The target is a PucR family transcriptional regulator from Streptosporangiales.

Target sequence: ADLARSVRWTMPRTVDCVALAARARDEPSRPGLPPDVLADLDRSDPCLVVPDPDGPGRHGLLDALAADWTVVIGPAVGVGEAALSLRLARDALALARRGVLDDGRSIRAAHHLATLMIFQDEALIQIMGRARLAPLRALRPAQRDRLAETLLAWLQSGNATEVAARLHIHPQTVRYRLRQATELFADQLGTPGDRFELEVVLRARAAGLHAVPD

Starting minibinder sequence: MRLSYEELAERAREALEEALESGEIDVSEAARIVMEALFRDPRAAEIYGRAAAVIAARRRRERRRR

Co-folded model of the target and the binder:
Amino acid sequence: ADLARSVRWTMPRTVDCVALAARARDEPSRPGLPPDVLADLDRSDPCLVVPDPDGPGRHGLLDALAADWTVVIGPAVGVGEAALSLRLARDALALARRGVLDDGRSIRAAHHLATLMIFQDEALIQIMGRARLAPLRALRPAQRDRLAETLLAWLQSGNATEVAARLHIHPQTVRYRLRQATELFADQLGTPGDRFELEVVLRARAAGLHAVPD
Amino acid sequence: MRLSYEELAERAREALEEALESGEIDVSEAARIVMEALFRDPRAAEIYGRAAAVIAARRRRERRRR
């Protein structure tokens, strides 16, 4: 109580934990940090704890860091859950380094939670994909890609016109591809659990995890 | 008998402030210690609030002298 009176401070409602990796340099810039941002930049897995991430100056800090660092922002969490925010940021950083996630200006892990979940056990997803994507084995690689892409877009939207717009192809082409897909995957598309697994493996495939054995 | 987490947090703040004033650690080391505690134990949130204020005050002092 006495010490609280001598030091004026407010516990932040939330924090972002930020995972960082130097892009291509051994000596990335060390930016000036707001006094309330905690940083550990001297270790092999550098990170920040950013209080009140919607507050003034936060986006400017992250934008400045993005010049020399890959910046991956974990979900906003209560202070006591900071380890979760950091773990998710580091998981997303690892996927970005592999080209699974777009490493443009910065990456927000909260926008990629399904992908993070899918990549938690890649061997499991590859086994699932072997079974679910078996019907594609008879197709040539380019045909597999076109059909998988169209089927995934269909599963996400349920609307052939929306699929056509999203993939930038003629609606008639979408209809032909969907007819082929429904013939190849009819049993799976009719079973809700199988349909869910099919969408999971198609998402993994689109992100670069190719599970169909040759 | 057993200290509350608030009492433990205040003792940790005092120890951190003493280590900073004596030069035993610098501001970067202090931040690392606080972050490691926070990541290891969710109940260290009480430490975070108090320790972050000490670190912020020290960093503001160091900026004025530059």
């Amino acid at each position: 109580a006495d010490l609280a009176r001598s030091v004026r401070w407010t516990m932040p409602r939330t924090v972002d934990c930020v995972a960082l990796a130097a892009r291509a340099r051994d000596e990335p810039s060390r930016p000036g940090l707001p006094p309330d941002v905690l940083a550990d930049l001297d270790r092999s897995d550098p990170c920040l704890v950013v209080p009140d991430p919607d507050g003034p100056g936060r986006h400017g800090l992250l934008d400045a860091l993005a010049a020399d660092w890959t910046v991956v922002i974990g979900p906003a969490v209560g202070v006591g859950e900071a380890a979760l925010s950091l773990r998710l940021a580091r998981d997303a950083l690892a996927l970005a380094r592999r080209g699974v996630l777009d490493d443009g200006r910065s990456i927000r892990a909260a926008h990629h939670l399904a992908t993070l979940m899918i990549f938690q056990d890649e061997a499991l997803i590859q086994i699932m994909g072997r079974a679910r994507l078996a019907p594609l084995r008879a197709l040539r690689p380019a045909q597999r890609d076109r059909l998988a892409e169209t089927l995934l877009a269909w599963l996400q939207s349920g609307n052939a016109t929306e699929v056509a717009a999203r993939l930038h192809i003629h609606p008639q082409t979408v209809r032909y591809r969907l007819r082929q897909a429904t013939e190849l995957f009819a049993d799976q598309l009719g079973t809700p659990g199988d349909r869910f697994e099919l969408e999971v493996v198609l998402r993994a495939r689109a992100a670069g995890l190719h599970a169909v054995p040759d | 008998m057993r200290l509350s987490y608030e009492e433990l947090a205040e003792r940790a703040r005092e120890a951190l402030e003493e280590a900073l004033e004596s030069g035993e650690i610098d501001v970067s080391e202090a931040a690392r210690i606080v972050m490691e505690a926070l990541f290891r134990d969710p109940r260290a949130a009480e430490i975070y609030g108090r320790a972050a204020a000490v670190i912020a005050a020290r960093r503001r002092r160091e900026r004025r002298r530059r």

All structures and effects on binding described here are computed predictions, not measurements.

Q: What does E14R/F39L do to the starting binder?

A: Computed binding goes down, and the start remains the working design. Binder F39 sits in helix 2, against a hydrophobic patch of target C17, V49, A82, A83 and L86, while E14 in helix 1 has no lasting contact. The variant cannot be placed reliably on the target, so its contacts offer no explanation, and neither replacement can be blamed alone.

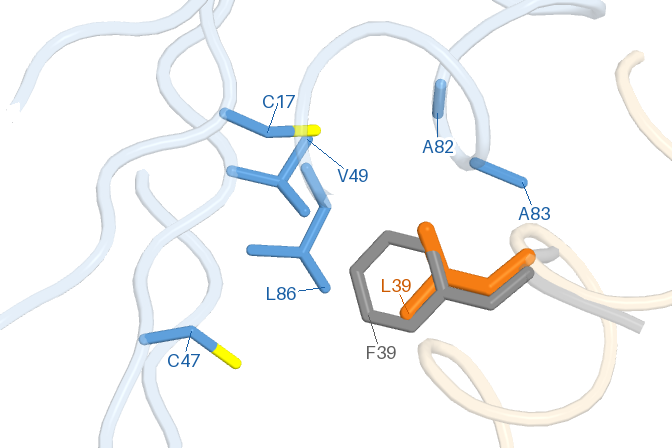
F39L is shown with the old side chain in gray, the new one in orange and target residues, including V49, A83 and L86, in blue. Here and below, any dashes link polar atoms that lie close in one sampled model; a bond that most other predictions lack is treated as absent in the text.

Q: How does G49D/R50L/R59K fare?

A: It lowers computed binding and is dropped. In binder helix 3, G49 and R50 only graze target W9, whereas R59 hydrogen-bonds to the target backbone at L33, P34, P35 and V37. The variant's position is uncertain. An aspartate may fit poorly beside the tryptophan, but the trial does not isolate it.

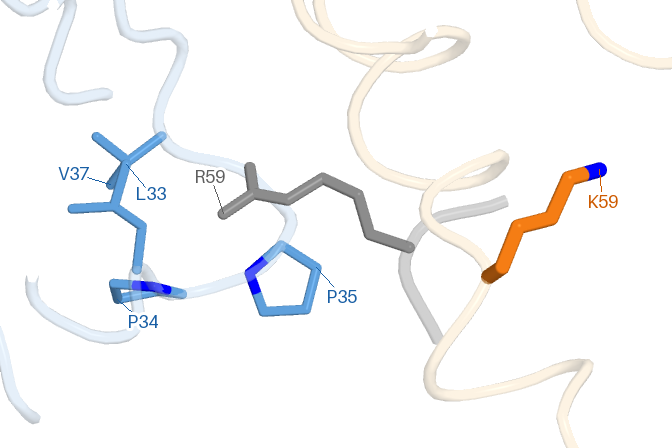
R59K is overlaid on the earlier design's pose beside target L33, P34, P35 and V37.

Q: What happens with R32K/M35R/F39M, all in helix 2?

A: Computed binding falls sharply, so the working design stands. Binder R32 lies against target D40 and R43, F39 covers the hydrophobic patch, and M35 rests on target strand residues L38, A39, D40, C47, L48 and V49. No dependable arrangement emerges for the variant. Putting a charged arginine on that mostly nonpolar surface is a plausible cause, though the other replacements may contribute.

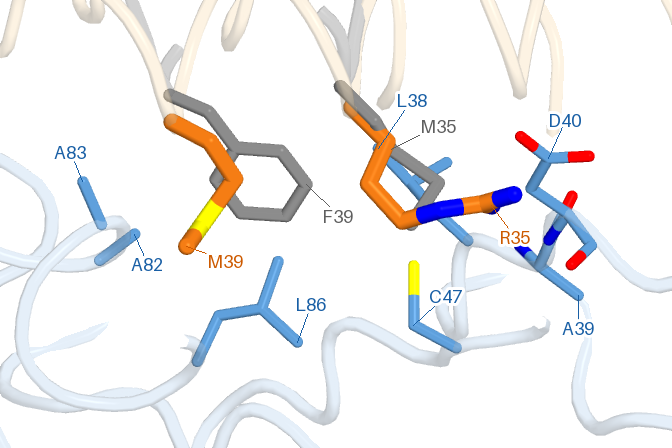
M35R/F39M is overlaid on the earlier design's pose near target L38, D40, C47, A83 and L86.

Q: What is the effect of V27P/G49D/A53R?

A: There is a large drop in computed binding, and nothing is kept. Binder V27 makes no consistent contact, G49 brushes target W9 and M11, and binder A53 leans on W9. The variant has no clear placement. Proline might disturb helix 2, or the larger, charged side chains might crowd the tryptophan.

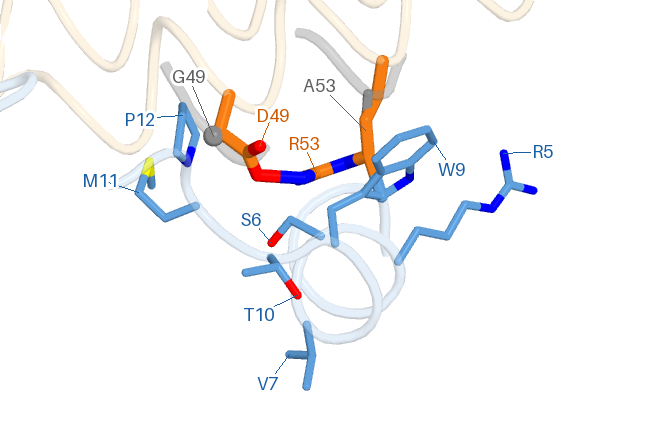
G49D/A53R appears beside target V7, W9, M11 and P12.

Q: Which way does R50K/R59Q move computed binding?

A: It goes up, and this becomes the working design. Binder K50 gives up a faint contact with target W9. Binder Q59 touches and hydrogen-bonds only to target P35, losing the arginine's other backbone bonds. That wider network therefore seems dispensable, although the contacts do not explain the gain.

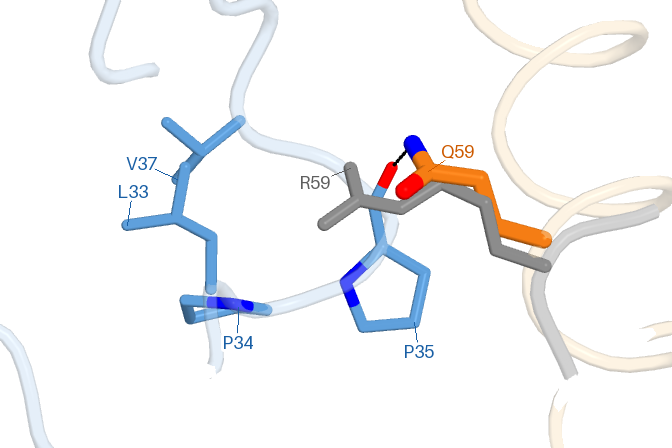
R59Q is shown at the target loop containing L33, P34, P35 and V37.

Q: What follows from V34L/F39A/A52G?

A: Computed binding goes far down, and the variant is set aside. Beforehand, binder V34 meets target L38, binder F39 covers the patch around target L86, and binder A52 touches target W9. Afterward, the binder cannot be positioned with confidence. Alanine and glycine both remove nonpolar surface, and glycine may loosen helix 3, but each replacement's share is unknown.

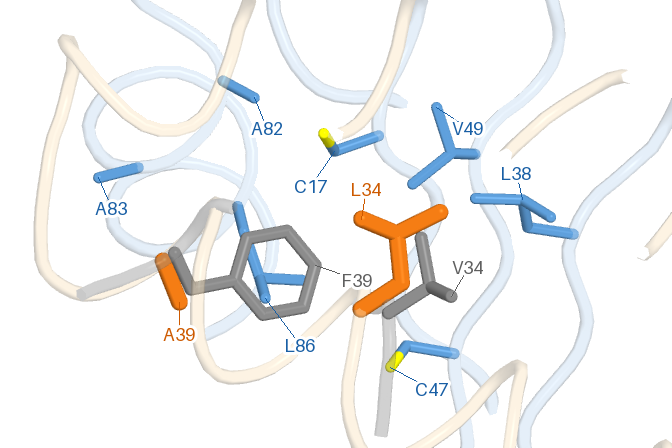
V34L/F39A is drawn with target L38, C47, V49, A83 and L86.

Q: What does A52M do by itself?

A: Computed binding rises, and M52 joins the working design. From helix 3, alanine touches only target W9, whereas methionine also reaches target D36 and L38. Its long, flexible side chain probably fills space between them. The gain comes even though binder Y48 loses target V49 and binder A53 eases away from W9.

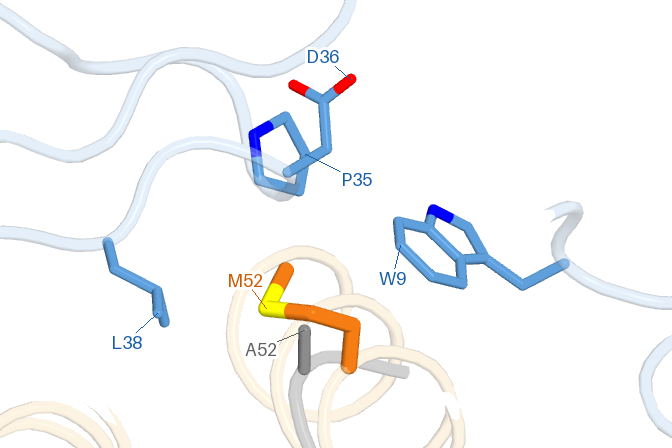
A52M is shown among target W9, P35, D36 and L38.

Q: How does the binder respond to F39L/A53P/Q59N?

A: Its computed binding goes up, and all three are carried forward. Binder L39 keeps target A82, A83 and L86 but no longer reaches C17, C47 or V49. Binder P53 rests against target W9, which alanine only skims, and N59 preserves the hydrogen bond to the target P35 backbone. Elsewhere, binder I55 draws back from target L38, and binder E36 approaches the like-charged target D40. Proline often strains a helix, but its ring may suit the tryptophan; no replacement can be credited alone.

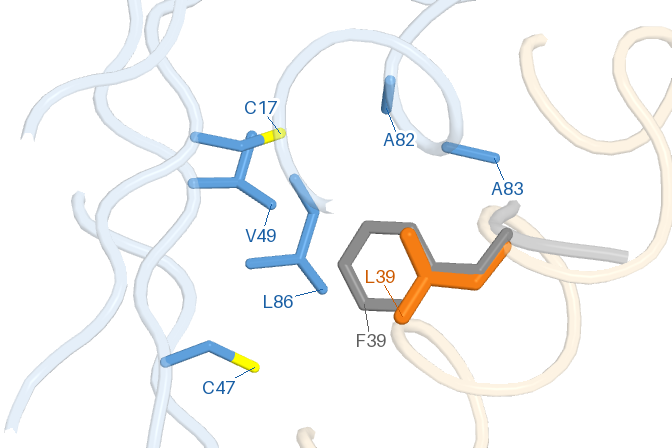
F39L is drawn against target C17, C47, V49, A82, A83 and L86.

Q: What comes of R32H/E46H/Y48F?

A: This trial raises computed binding and supplies the new working design. Binder H32 trades arginine's salt bridge with target D42 for a hydrogen bond to D40. Binder F48 keeps target W9, M11, P12, L38 and V79 and adds V49, while binder position 46 still has no steady partner. Binder M35 and L39 lose target A39 and A82, respectively. The new hydrogen bond may help, as may removing a hydroxyl from a nonpolar pocket.

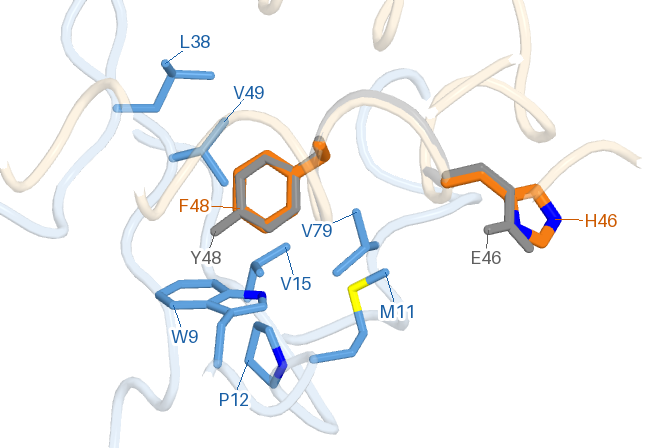
E46H/Y48F appears with target W9, M11, P12, L38, V49 and V79.

Q: Where does P42E/I55V/A57E, all in helix 3, take computed binding?

A: It drops steeply, and the working design is unchanged. Binder E42 still touches target G80, while V55 and E57 meet target L38 and R8, respectively. The binder shifts, gaining contact with target G80 and A39, but its H32, L38 and L39 lose their packing against target D40, A82 and A83. Removing the proline at the start of helix 3 may alter how the helices sit, though this is not tested separately.

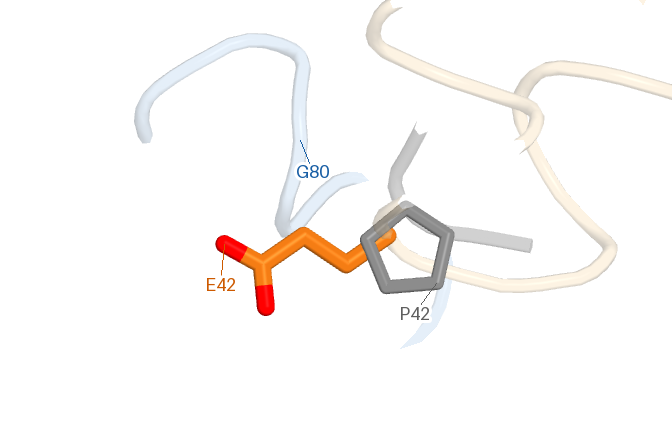
P42E is shown next to target G80.

Q: What is the result of L38I/A45G/A56R?

A: Computed binding declines, so none is retained. Binder L38 and A45 sit against target A82 and V79, respectively, and their replacements make only glancing contact. Binder R56 keeps target P35, adds W9 and D36, and hydrogen-bonds to the V7 backbone. Those additions apparently fail to offset the looser nonpolar packing, or carry a cost of their own.

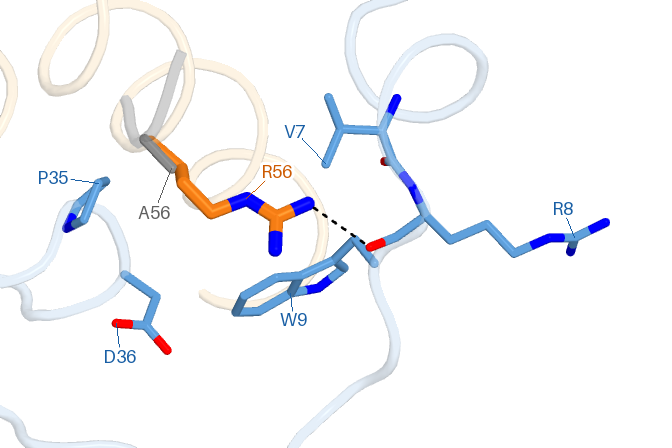
A56R is drawn near target V7, W9, P35 and D36.

Q: What happens when L39F restores the original phenylalanine?

A: Computed binding stays about level, and L39 remains. The ring adds target C17, C47, V49 and A82 to leucine's A83 and L86. Binder H32 and M35 gain target R43 and A39, while binder V34 and F48 lose target L38 and V49. These changes may cancel, leaving either side chain adequate.

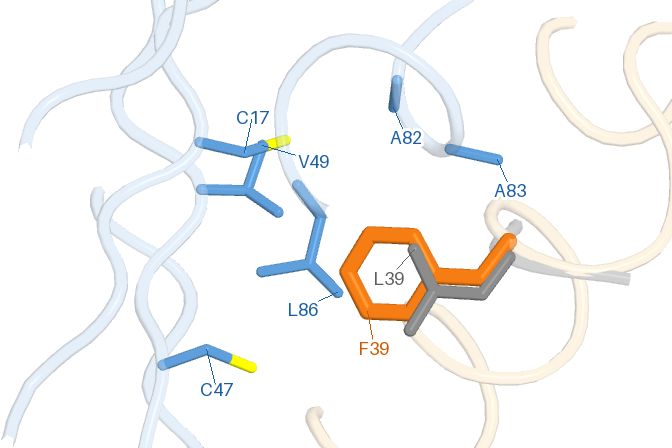
L39F appears among target C17, C47, V49, A82, A83 and L86.

Q: How does F48W compare with the working design?

A: Its computed binding is lower, so F48 stays. Tryptophan holds on to target W9, M11, P12 and V79 and reaches P51, but loses target strand residues L38 and V49. The larger ring probably cannot settle into the pocket as phenylalanine does.

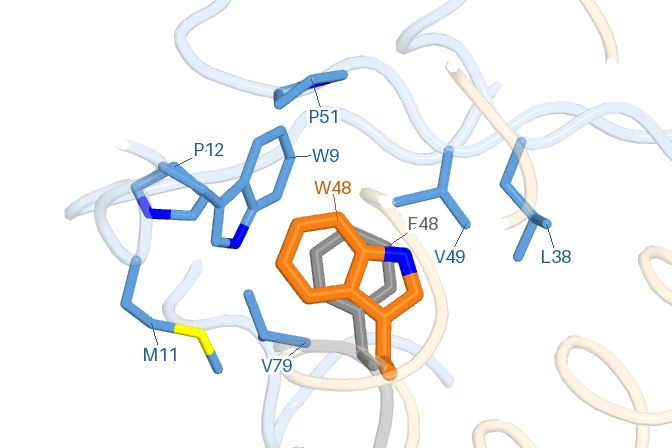
F48W is shown with target W9, M11, P12, L38, V49, P51 and V79.

Q: What does H32F change?

A: It sends computed binding far down, and H32 is retained. Phenylalanine lies against target D40 and R43 but cannot hydrogen-bond to the aspartate. Other contacts rearrange, with binder V34 losing target L38 and binder I55 gaining it. This charged part of the target seems to need a polar partner more than an aromatic surface.

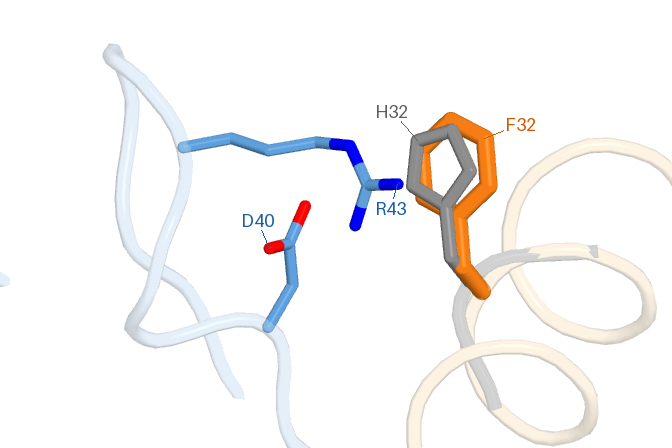
H32F is drawn beside target D40 and R43.

Q: How does F48Y/M52L/A56L turn out?

A: Computed binding falls a long way, and the replacements are discarded. Binder Y48 loses target V49, and L52 keeps only target W9, giving up D36 and L38. Binder L56 spreads from target P35 to V7, W9 and D36, while binder N59 and R60 both lose P35, including N59's hydrogen bond. Leucine may lack the reach needed at 52 and be too bulky at 56, but these effects are not separated.

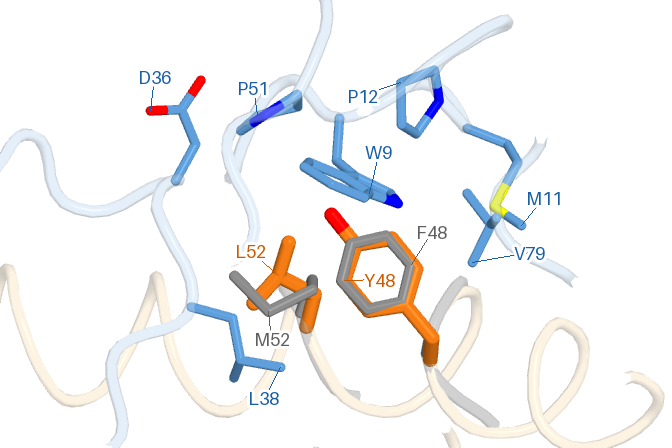
F48Y/M52L appears near target W9, M11, P12, D36, L38 and V79.

The best design comes from the ninth trial and carries R32H/F39L/E46H/Y48F/R50K/A52M/A53P/R59N. Its computed binding is far above that of the start, and its interface is predicted with confidence.

Final sequence: MRLSYEELAERAREALEEALESGEIDVSEAAHIVMEALLRDPRAAHIFGKAMPVIAARNRRERRRR

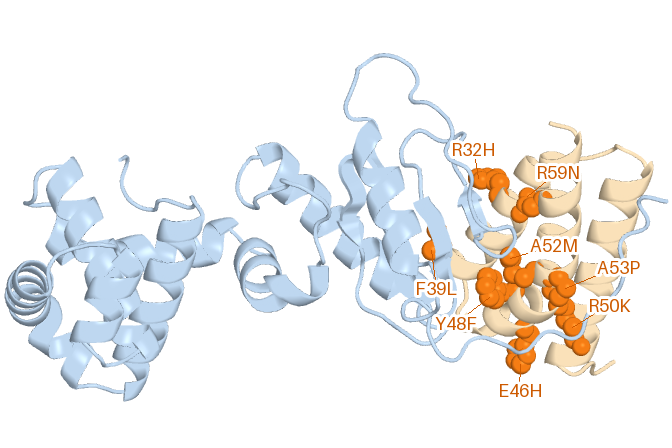
The final complex shows the target in pale blue and the binder in pale orange, with side chains that differ from the start as orange spheres.

For this target, the predictions favor a nonpolar face on binder helices 2 and 3, with polar contacts at its edges. Binder V34 and M35 cover the target strands, and leucine or phenylalanine at 39 meets target A83 and L86. Binder F48 fits between target W9 and V49, while the flexible M52 spans target W9, D36 and L38. Compact binder residues lie close to target loops: P42 at G80, A45 at V79, G49 and P53 at W9, and A56 at P35. At the edges, the predictions favor hydrogen-bond donors, with binder H32 facing target D40 and an amide at 59 facing the target P35 backbone.

The clearest things to avoid, according to the predictions, are phenylalanine at binder position 32 and tryptophan at 48. Combined replacements also argue, less firmly, against charge at 35, 42, 49 or 53, alanine at 39, glycine at 45 or 52, and bulk at 56.